The starting design is a 74-residue minibinder that lays two helices against its target, a DUF4325 domain-containing protein from Burkholderiales.

Target sequence: MSQTVIDFGKLEGPVFTGRPRGEQLRTKLGVDALDESDQVVEVKIPDTTYSVSSSFVLGLFGKSVVHAGSKQAFYEKFHFQTSQLFRDVVDTCVTRALQNKTLFDH

Starting design: SLEEVELAKKSFIEDARQNAKELKNLIEQIKKKGASPEKAKELIKQFLKGVIDDLEYDIKELLEAIKEVIEENN

A model of the two together, with the target as the first chain:
């Protein structure tokens, strides 16, 4: 069981906003490859974080939600360690990505 | 297609709604963590830069969808 850790505490924060910035981070971290792998991904959003916007999460993980195909499958692969505040932001993103998969079409 | 234009418009509106909600959340975090006025200003500026990036992204997507509709009518 291999594991990758995405720790927001080690990223340029403590405000994480903007869909293009989320997309740039997705590319930098190679999340497309993680989606195709068997890896479980741990995502840490520590209490030093001031803001994580739904658009940033959409850029970073929206394609991963669509790839997983369901809320349950997404969370089985991406394990979030975060406050309820930021978990609610992620939940909003997951729901939105599943309702409108064309957000990721080209 | 007109469906793609409508979806791009809905995305624009939804991003605005969510960014307004998230600004409120940021202000609450600033108060909770006791950030200085100077740090609060910096944090809000960083947040608003992201809002501007979202607006630019959404406008670009909307214009691309409109361009496709125009080209389909040629």
């Amino acid at each position: 069981m291999s594991q990758t850790v995405i720790d927001f505490g080690k990223l340029e924060g403590p405000v994480f906003t903007g869909r293009p910035r989320g997309e740039q981070l997705r590319t930098k971290l190679g999340v497309d490859a993680l989606d195709e792998s068997d890896q479980v991904v741990e995502v840490k959003i520590p209490d030093t974080t001031y803001s994580v916007s739904s658009s940033f999460v959409l850029g970073l993980f929206g394609k991963s939600v669509v790839h997983a195909g369901s809320k349950q499958a997404f969370y089985e692969k991406f394990h979030f360690q975060t406050s309820q505040l930021f978990r609610d932001v992620v939940d909003t993103c997951v729901t939105r990505a599943l309702q409108n998969k064309t957000l990721f079409d080209h | 297609s007109l469906e793609e234009v409508e979806l791009a418009k809905k995305s624009f509106i939804e991003d605005a709604r969510q960014n307004a909600k998230e600004l409120k959340n940021l202000i609450e975090q600033i108060k909770k963590k006791g950030a200085s006025p100077e740090k609060a200003k910096e944090l809000i500026k960083q947040f608003l830069k992201g809002v501007i990036d979202d607006l630019e992204y959404d406008i670009k997507e909307l214009l691309e969808a409109i361009k496709e509709v125009i080209e389909e009518n040629n």

The binder's first helix runs past target Arg96, Ser53 and Leu85, and its second crosses the target stretch from Pro14 to Pro20. Around the connecting loop, both helices close on target Tyr50. Every structure, gain and loss described here is a computational estimate rather than a measurement. Each variant is compared with the working design, the best so far, and substituted residues are always the binder's.

Does the Asp15→Glu + Asp53→Glu + Asp54→Gln + Tyr57→Ser variant retain less affinity than the starting design? Yes, it is predicted to retain far less. Glu15 trades a salt bridge to target Arg96 for one to Arg19, while Gln54 keeps its hydrogen bonds. Glu53 and the small Ser57 only graze target Pro20, so lost packing may contribute.

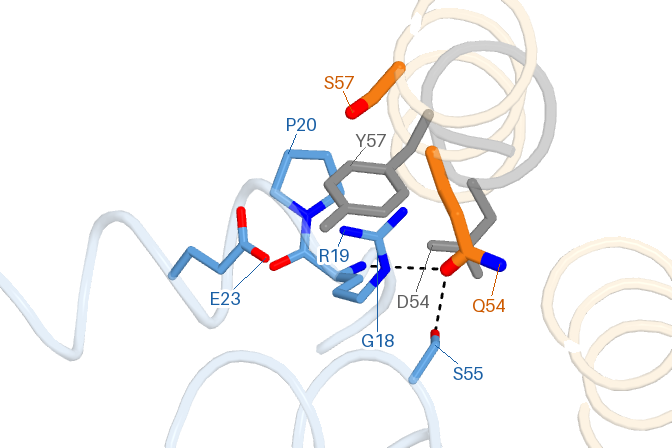
Asp54→Gln + Tyr57→Ser near target Arg19, Pro20 and Ser55, with old side chains gray, new ones orange and target residues blue. In every panel, a dashed line is a polar contact in that particular model; only those that persist from model to model count as bonds in the text.

Does Ser11→Gln + Glu14→Asp + Gln18→Asp + Lys33→Met leave the binder binding better or worse? Better, by prediction. Asp14 and Asp18 both gain salt bridges to target Arg96, and Asp18 also hydrogen-bonds to Ser54. Gln11 bonds to target Arg19, where serine reached Arg96. Met33 gives up a hydrogen bond to the target's Asp47 backbone but packs against Thr48 as well as Tyr50. Charge pairing plausibly helps, though no substitution is tested alone. All four enter the working design.

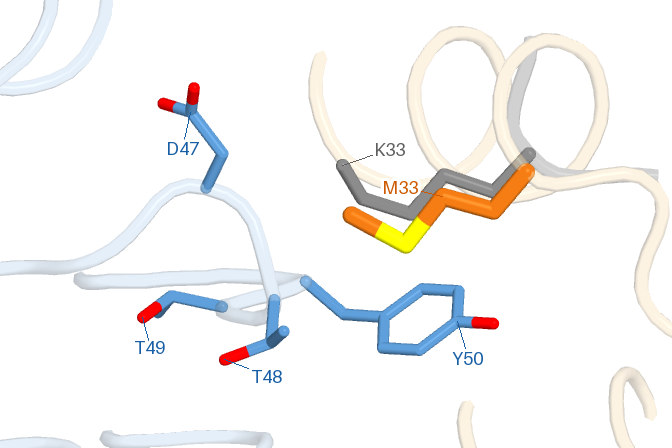
Lys33→Met beside target Asp47, Thr48 and Tyr50.

Where does Glu3→Asp + Gln11→Arg + Asp18→Pro stand relative to the working design? Behind it in predicted binding. Position 3 stays off the interface, but Arg11 brings a positive charge close to target Arg19. Pro18 loses the bonds to target Ser54 and Arg96, and proline also tends to disturb a helix.

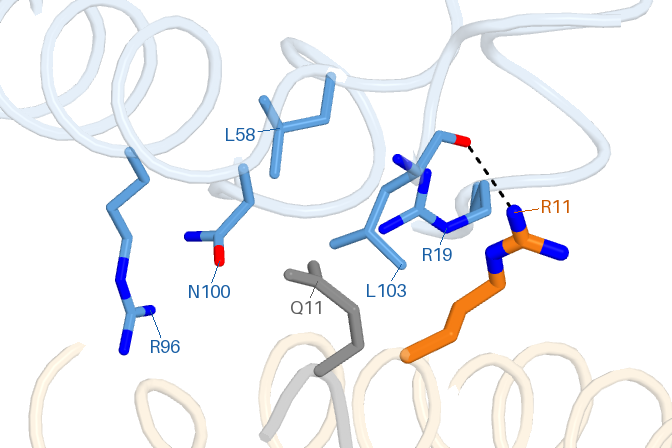
Gln11→Arg near target Arg19, Arg96 and Leu103.

What's the binding verdict on Glu3→Lys + Glu22→Lys + Ile30→Ala + Leu43→Val? Unfavorable: predicted binding is much weaker. Lys22 loses glutamate's hydrogen bonds to target Ser51 and the Val52 backbone, and the shorter Val43 no longer reaches target Pro14. Ala30 still touches target Tyr50, but has less surface to offer.

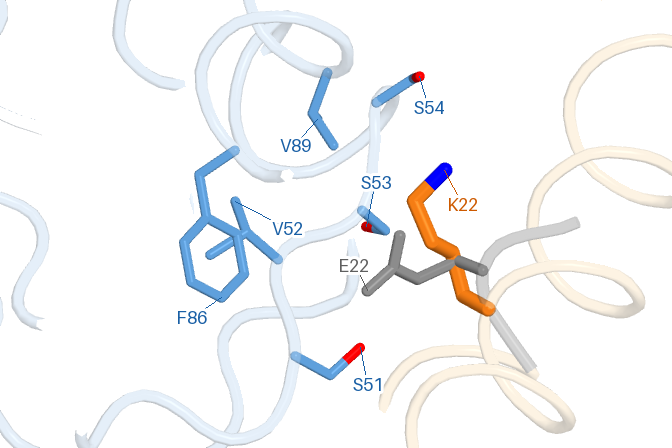
Glu22→Lys near target Ser51, Val52, Ser53 and Val89.

Does the Asn19→Leu + Gln29→His + Leu43→Phe + Asp54→Thr variant retain less affinity? Yes, far less is expected. His29 adds contact with target Phe86, Phe43 and Thr54 keep their predecessors' partners, and Leu19 remains marginal. Binder Asp18 slips off target Ser54, but the contacts do not clearly explain so large a drop.

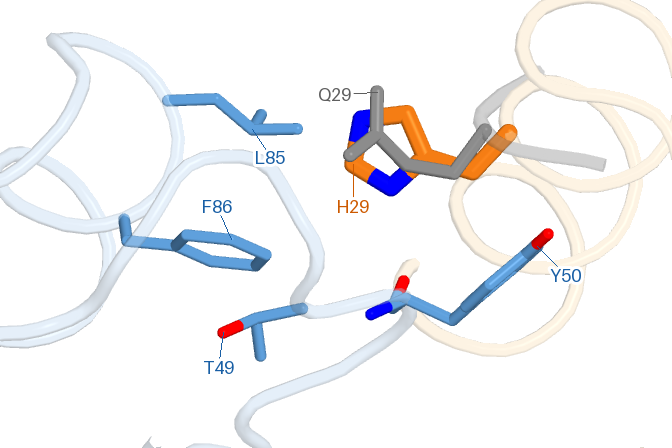
Gln29→His beside target Tyr50, Leu85 and Phe86.

Is binding better or worse with Leu7→Arg + Lys10→Leu + Gln11→Met + Asp53→Glu? Worse, as modelled. Arg7 shifts from target Asn100 to Leu103, and Glu53 stays on Pro20. The nonpolar Leu10 and Met11 give up hydrogen bonds to target Gln99 and Arg19 respectively, a possible source of the loss.

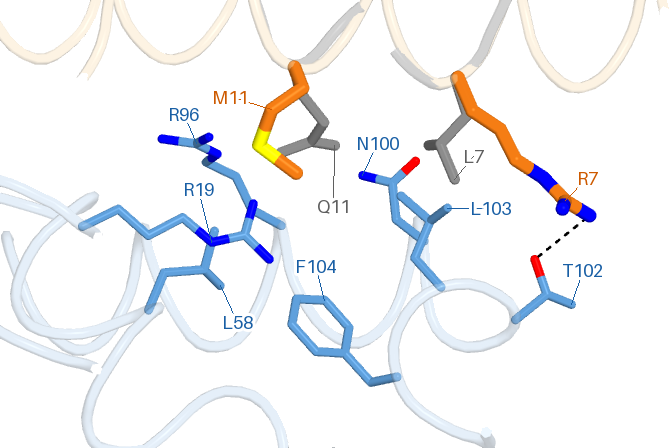
Gln11→Met + Leu7→Arg near target Arg19, Asn100 and Leu103.

Where does Gln11→Tyr + Met33→Val + Ala35→Asn stand against the working design? Far behind in predicted binding. Tyr11 abandons the hydrogen bond to target Arg19 and rests against Asn100 and Leu103, while the shorter Val33 loses target Thr48. Asn35 gains a hydrogen bond to target Tyr50, apparently too little to compensate.

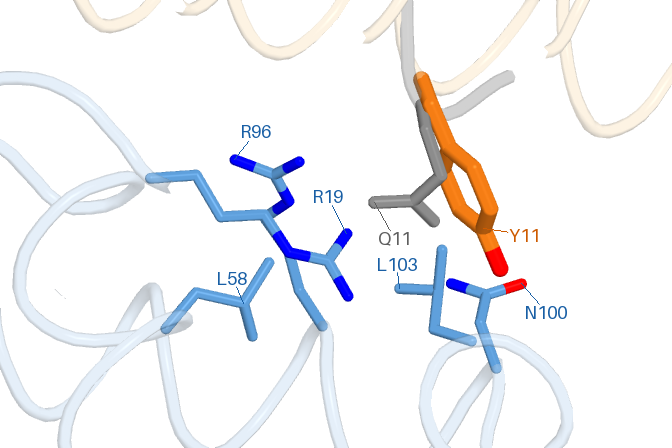
Gln11→Tyr near target Arg19, Asn100 and Leu103.

What's the verdict on Leu26→Phe + Gln29→Trp + Phe47→Leu + Asp54→Val? Unfavorable: predicted binding falls sharply. The variant cannot be placed reliably on the target, so its contacts are unknown. Two larger rings might crowd target Tyr50, and valine's side chain cannot hydrogen-bond to target Ser55 or the Arg19 backbone as aspartate does.

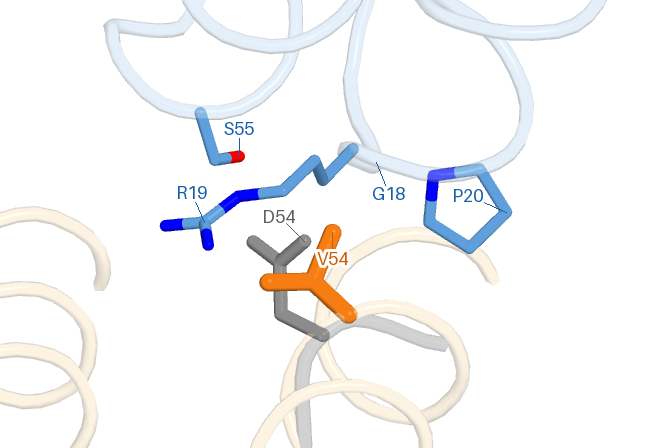
Asp54→Val, laid onto the earlier design's pose, near target Arg19 and Ser55.

Does the Gln11→Arg + Asp15→Asn + Asn19→Asp + Leu43→Ile variant retain less affinity? Yes, the prediction is much less. Neutral Asn15 forfeits salt bridges to both target Arg19 and Arg96, a likely cost. Arg11 also drops the hydrogen bond to target Arg19, Ile43 loses target Pro14, and Asp19 finds no lasting partner.

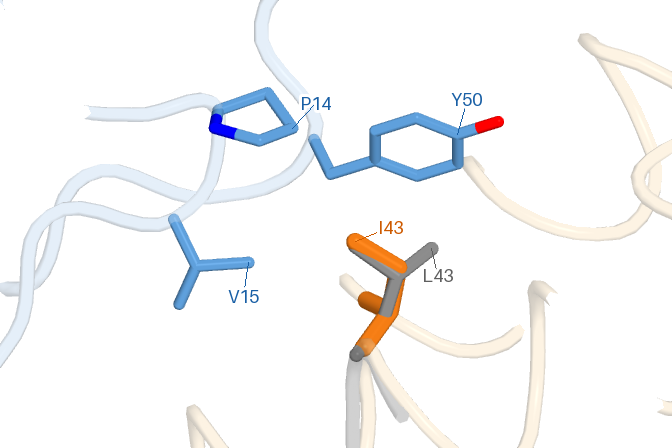
Leu43→Ile beside target Pro14, Val15 and Tyr50.

Does Ile30→Tyr + Met33→His + Asp54→Ser leave binding better or worse? Much worse, by prediction. Despite its size, Tyr30 only brushes target Tyr50, where isoleucine sits against the ring. His33 adds a bond to the target's Asp47 backbone. Ser54 of the binder keeps both hydrogen bonds but lacks aspartate's charge, which may matter near target Arg19.

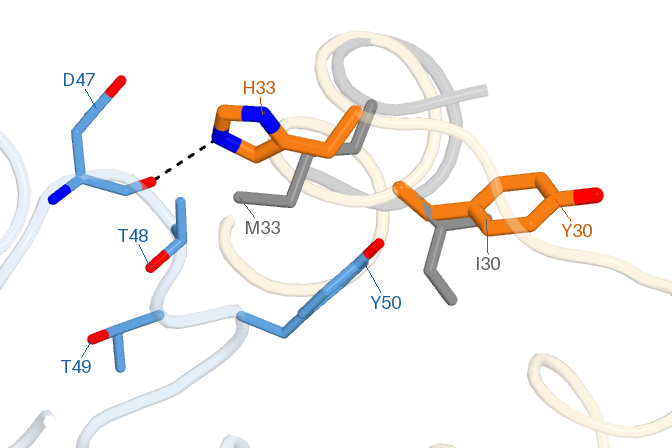
Met33→His + Ile30→Tyr near target Asp47, Thr48 and Tyr50.

Where does Asp14→Lys + Asn19→Gln + Glu22→Gln + Asp54→Glu stand? Far behind the working design in computed binding. Lys14 replaces a salt-bridge partner of target Arg96 with a like charge, and Gln22 loses the hydrogen bonds to target Ser51 and Val52. Glu54 keeps its bonds and Gln19 makes no stable contact, so suspicion falls on the two lost acids.

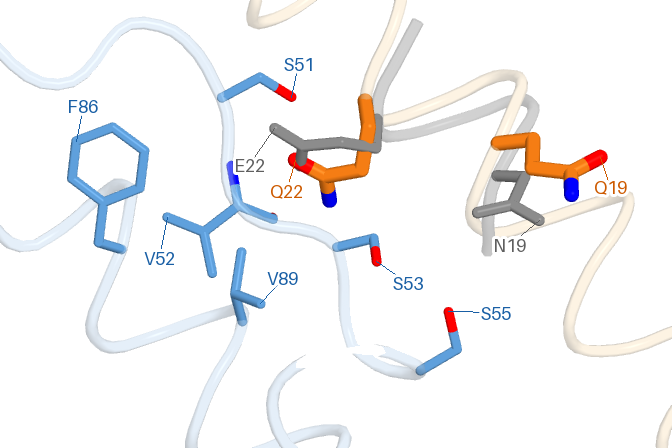
Glu22→Gln + Asn19→Gln near target Ser51, Val52 and Ser53.

What's the binding verdict on Leu7→Tyr + Gln11→Tyr + Leu26→Gln + Leu43→Met? Unfavorable: much weaker binding is expected. The tyrosines spread over more of the target, including Leu58 and Phe104, though the hydrogen bond to Arg19 goes. Gln26 and Met43 keep the old partners. The contacts leave the drop largely unexplained, but a polar amide may suit target Tyr50 less well than leucine does.

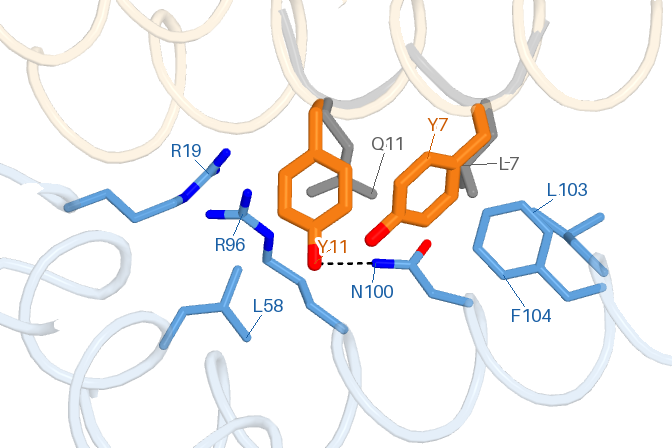
Gln11→Tyr + Leu7→Tyr near target Arg19, Asn100 and Phe104.

Does the Asn25→Gln + Lys45→Ser + Asp58→Asn variant retain less affinity? No, it is predicted to hold more. Gln25 still lies against target Leu85, Ser45 stays off the interface, and Asn58 still only grazes target Arg19. Binder Glu22 moves its hydrogen bonds to target Ser54, but it does so in weaker variants too, so the contacts offer no clear explanation. All three substitutions join the working design.

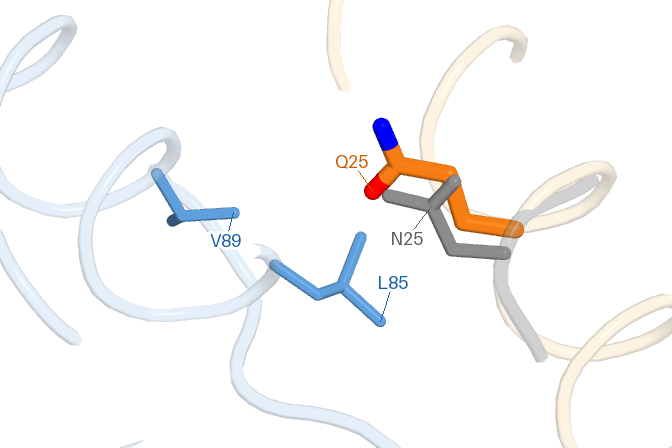
Asn25→Gln beside target Leu85 and Val89.

Is binding better or worse with Lys10→Tyr + Leu26→Met + Ala35→Trp? Far worse, as modelled. Met26 loses leucine's packing against target Tyr50 and Ser51, while Trp35 stays on Tyr50 and Tyr10 finds no partner. Binder Ile30 also leaves Tyr50, and Gln25 and Gln29 leave target Leu85, suggesting that this end of the helix is displaced.

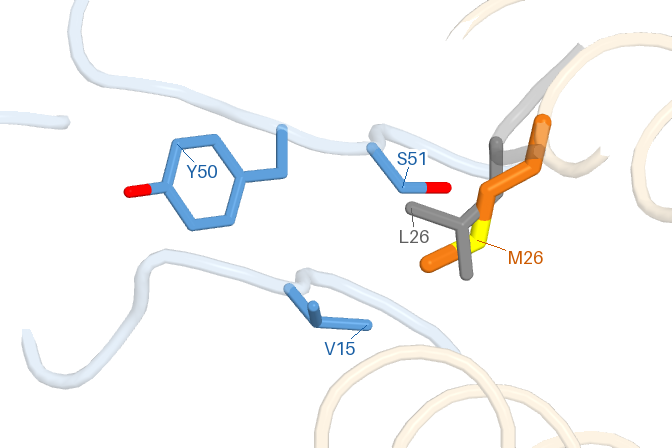
Leu26→Met near target Val15, Tyr50 and Ser51.

Where does Met33→Leu + Ala35→Val + Gln46→Ile + Asp53→Arg stand against the working design? Behind it in predicted binding. Leu33 and Val35 keep target Tyr50, but the contact with Thr48 goes. Position 46 loses its backbone hydrogen bond to target Thr17, and Arg53 comes close to target Arg21, where repulsion is plausible.

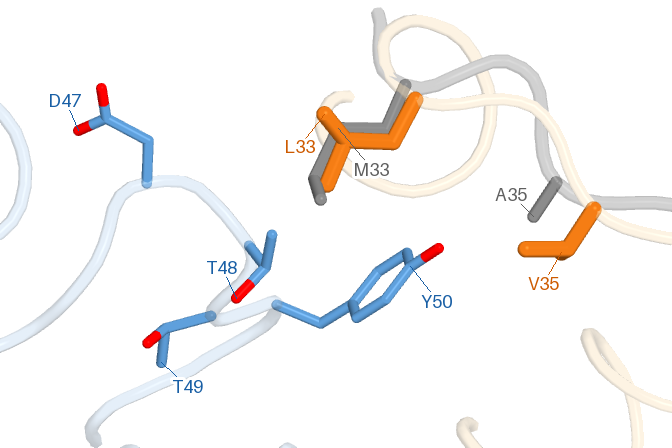
Met33→Leu + Ala35→Val near target Thr48 and Tyr50.

What's the verdict on Lys10→Leu + Asp14→Tyr + Asp18→Glu + Gly50→Asn? Unfavorable: predicted binding is much weaker. Tyr14 still rests on target Arg96 but carries no charge, and Glu18, though acidic, loses the salt bridge to it. Leu10 remains marginal. Asn50 gains hydrogen bonds to target Thr17, yet binder Gln46 and Asp53 lose contacts, hinting that the added bulk shifts the helix.

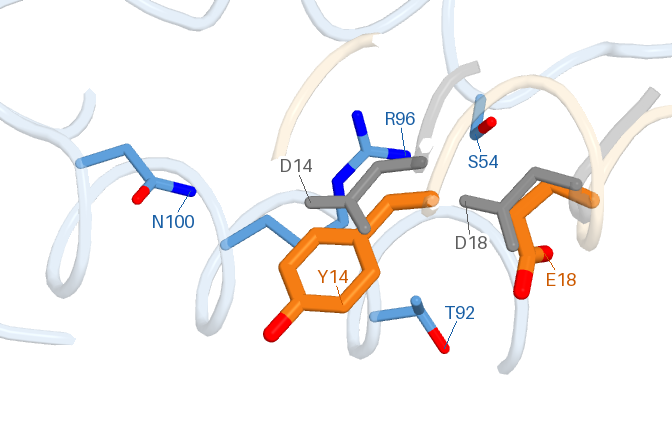
Asp18→Glu + Asp14→Tyr near target Ser54 and Arg96.

The best design overall carries Ser11→Gln + Glu14→Asp + Gln18→Asp + Asn25→Gln + Lys33→Met + Lys45→Ser + Asp58→Asn. It is predicted to bind better than the start, with a confidently modelled interface.

Final design: SLEEVELAKKQFIDDARDNAKELKQLIEQIKKMGASPEKAKELISQFLKGVIDDLEYNIKELLEAIKEVIEENN

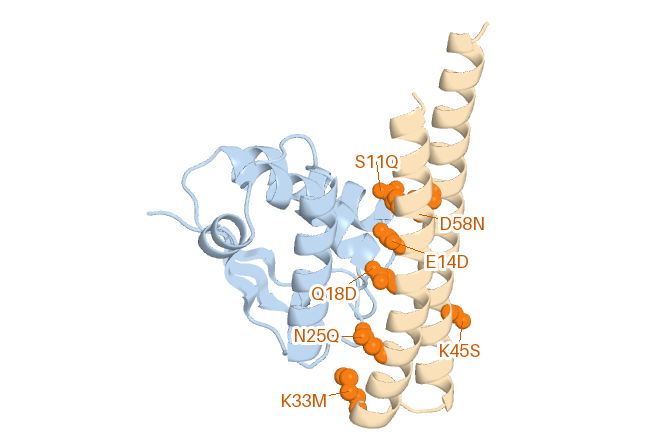
The final complex, with the target pale blue, the binder pale orange and side chains that differ from the start as orange spheres.

What does this target want from a binder? Substitutions always come in groups, so preferences at single positions are inferences. The predictions favor short acids at binder positions 14, 15 and 18 facing target Arg96, with Asp15 and Gln11 also reaching Arg19. They favor binder Glu22 for hydrogen bonding around target Ser54, and binder Asp54 for bonding to target Ser55 and the Arg19 backbone. Target Tyr50 appears to want a snug nonpolar surround of Leu26, Ile30, Met33, Ala35 and Leu43. Binder Gln25 and Gln29 cover target Leu85, Gln46 and Phe47 cover Val15 and Thr17, and Asp53 and Tyr57 cover Pro20.

The predictions argue against positive charges near the target's arginines, proline in the first helix, and enlarging, trimming or adding polarity to the side chains around target Tyr50. Extra contacts alone do not ensure better predicted binding.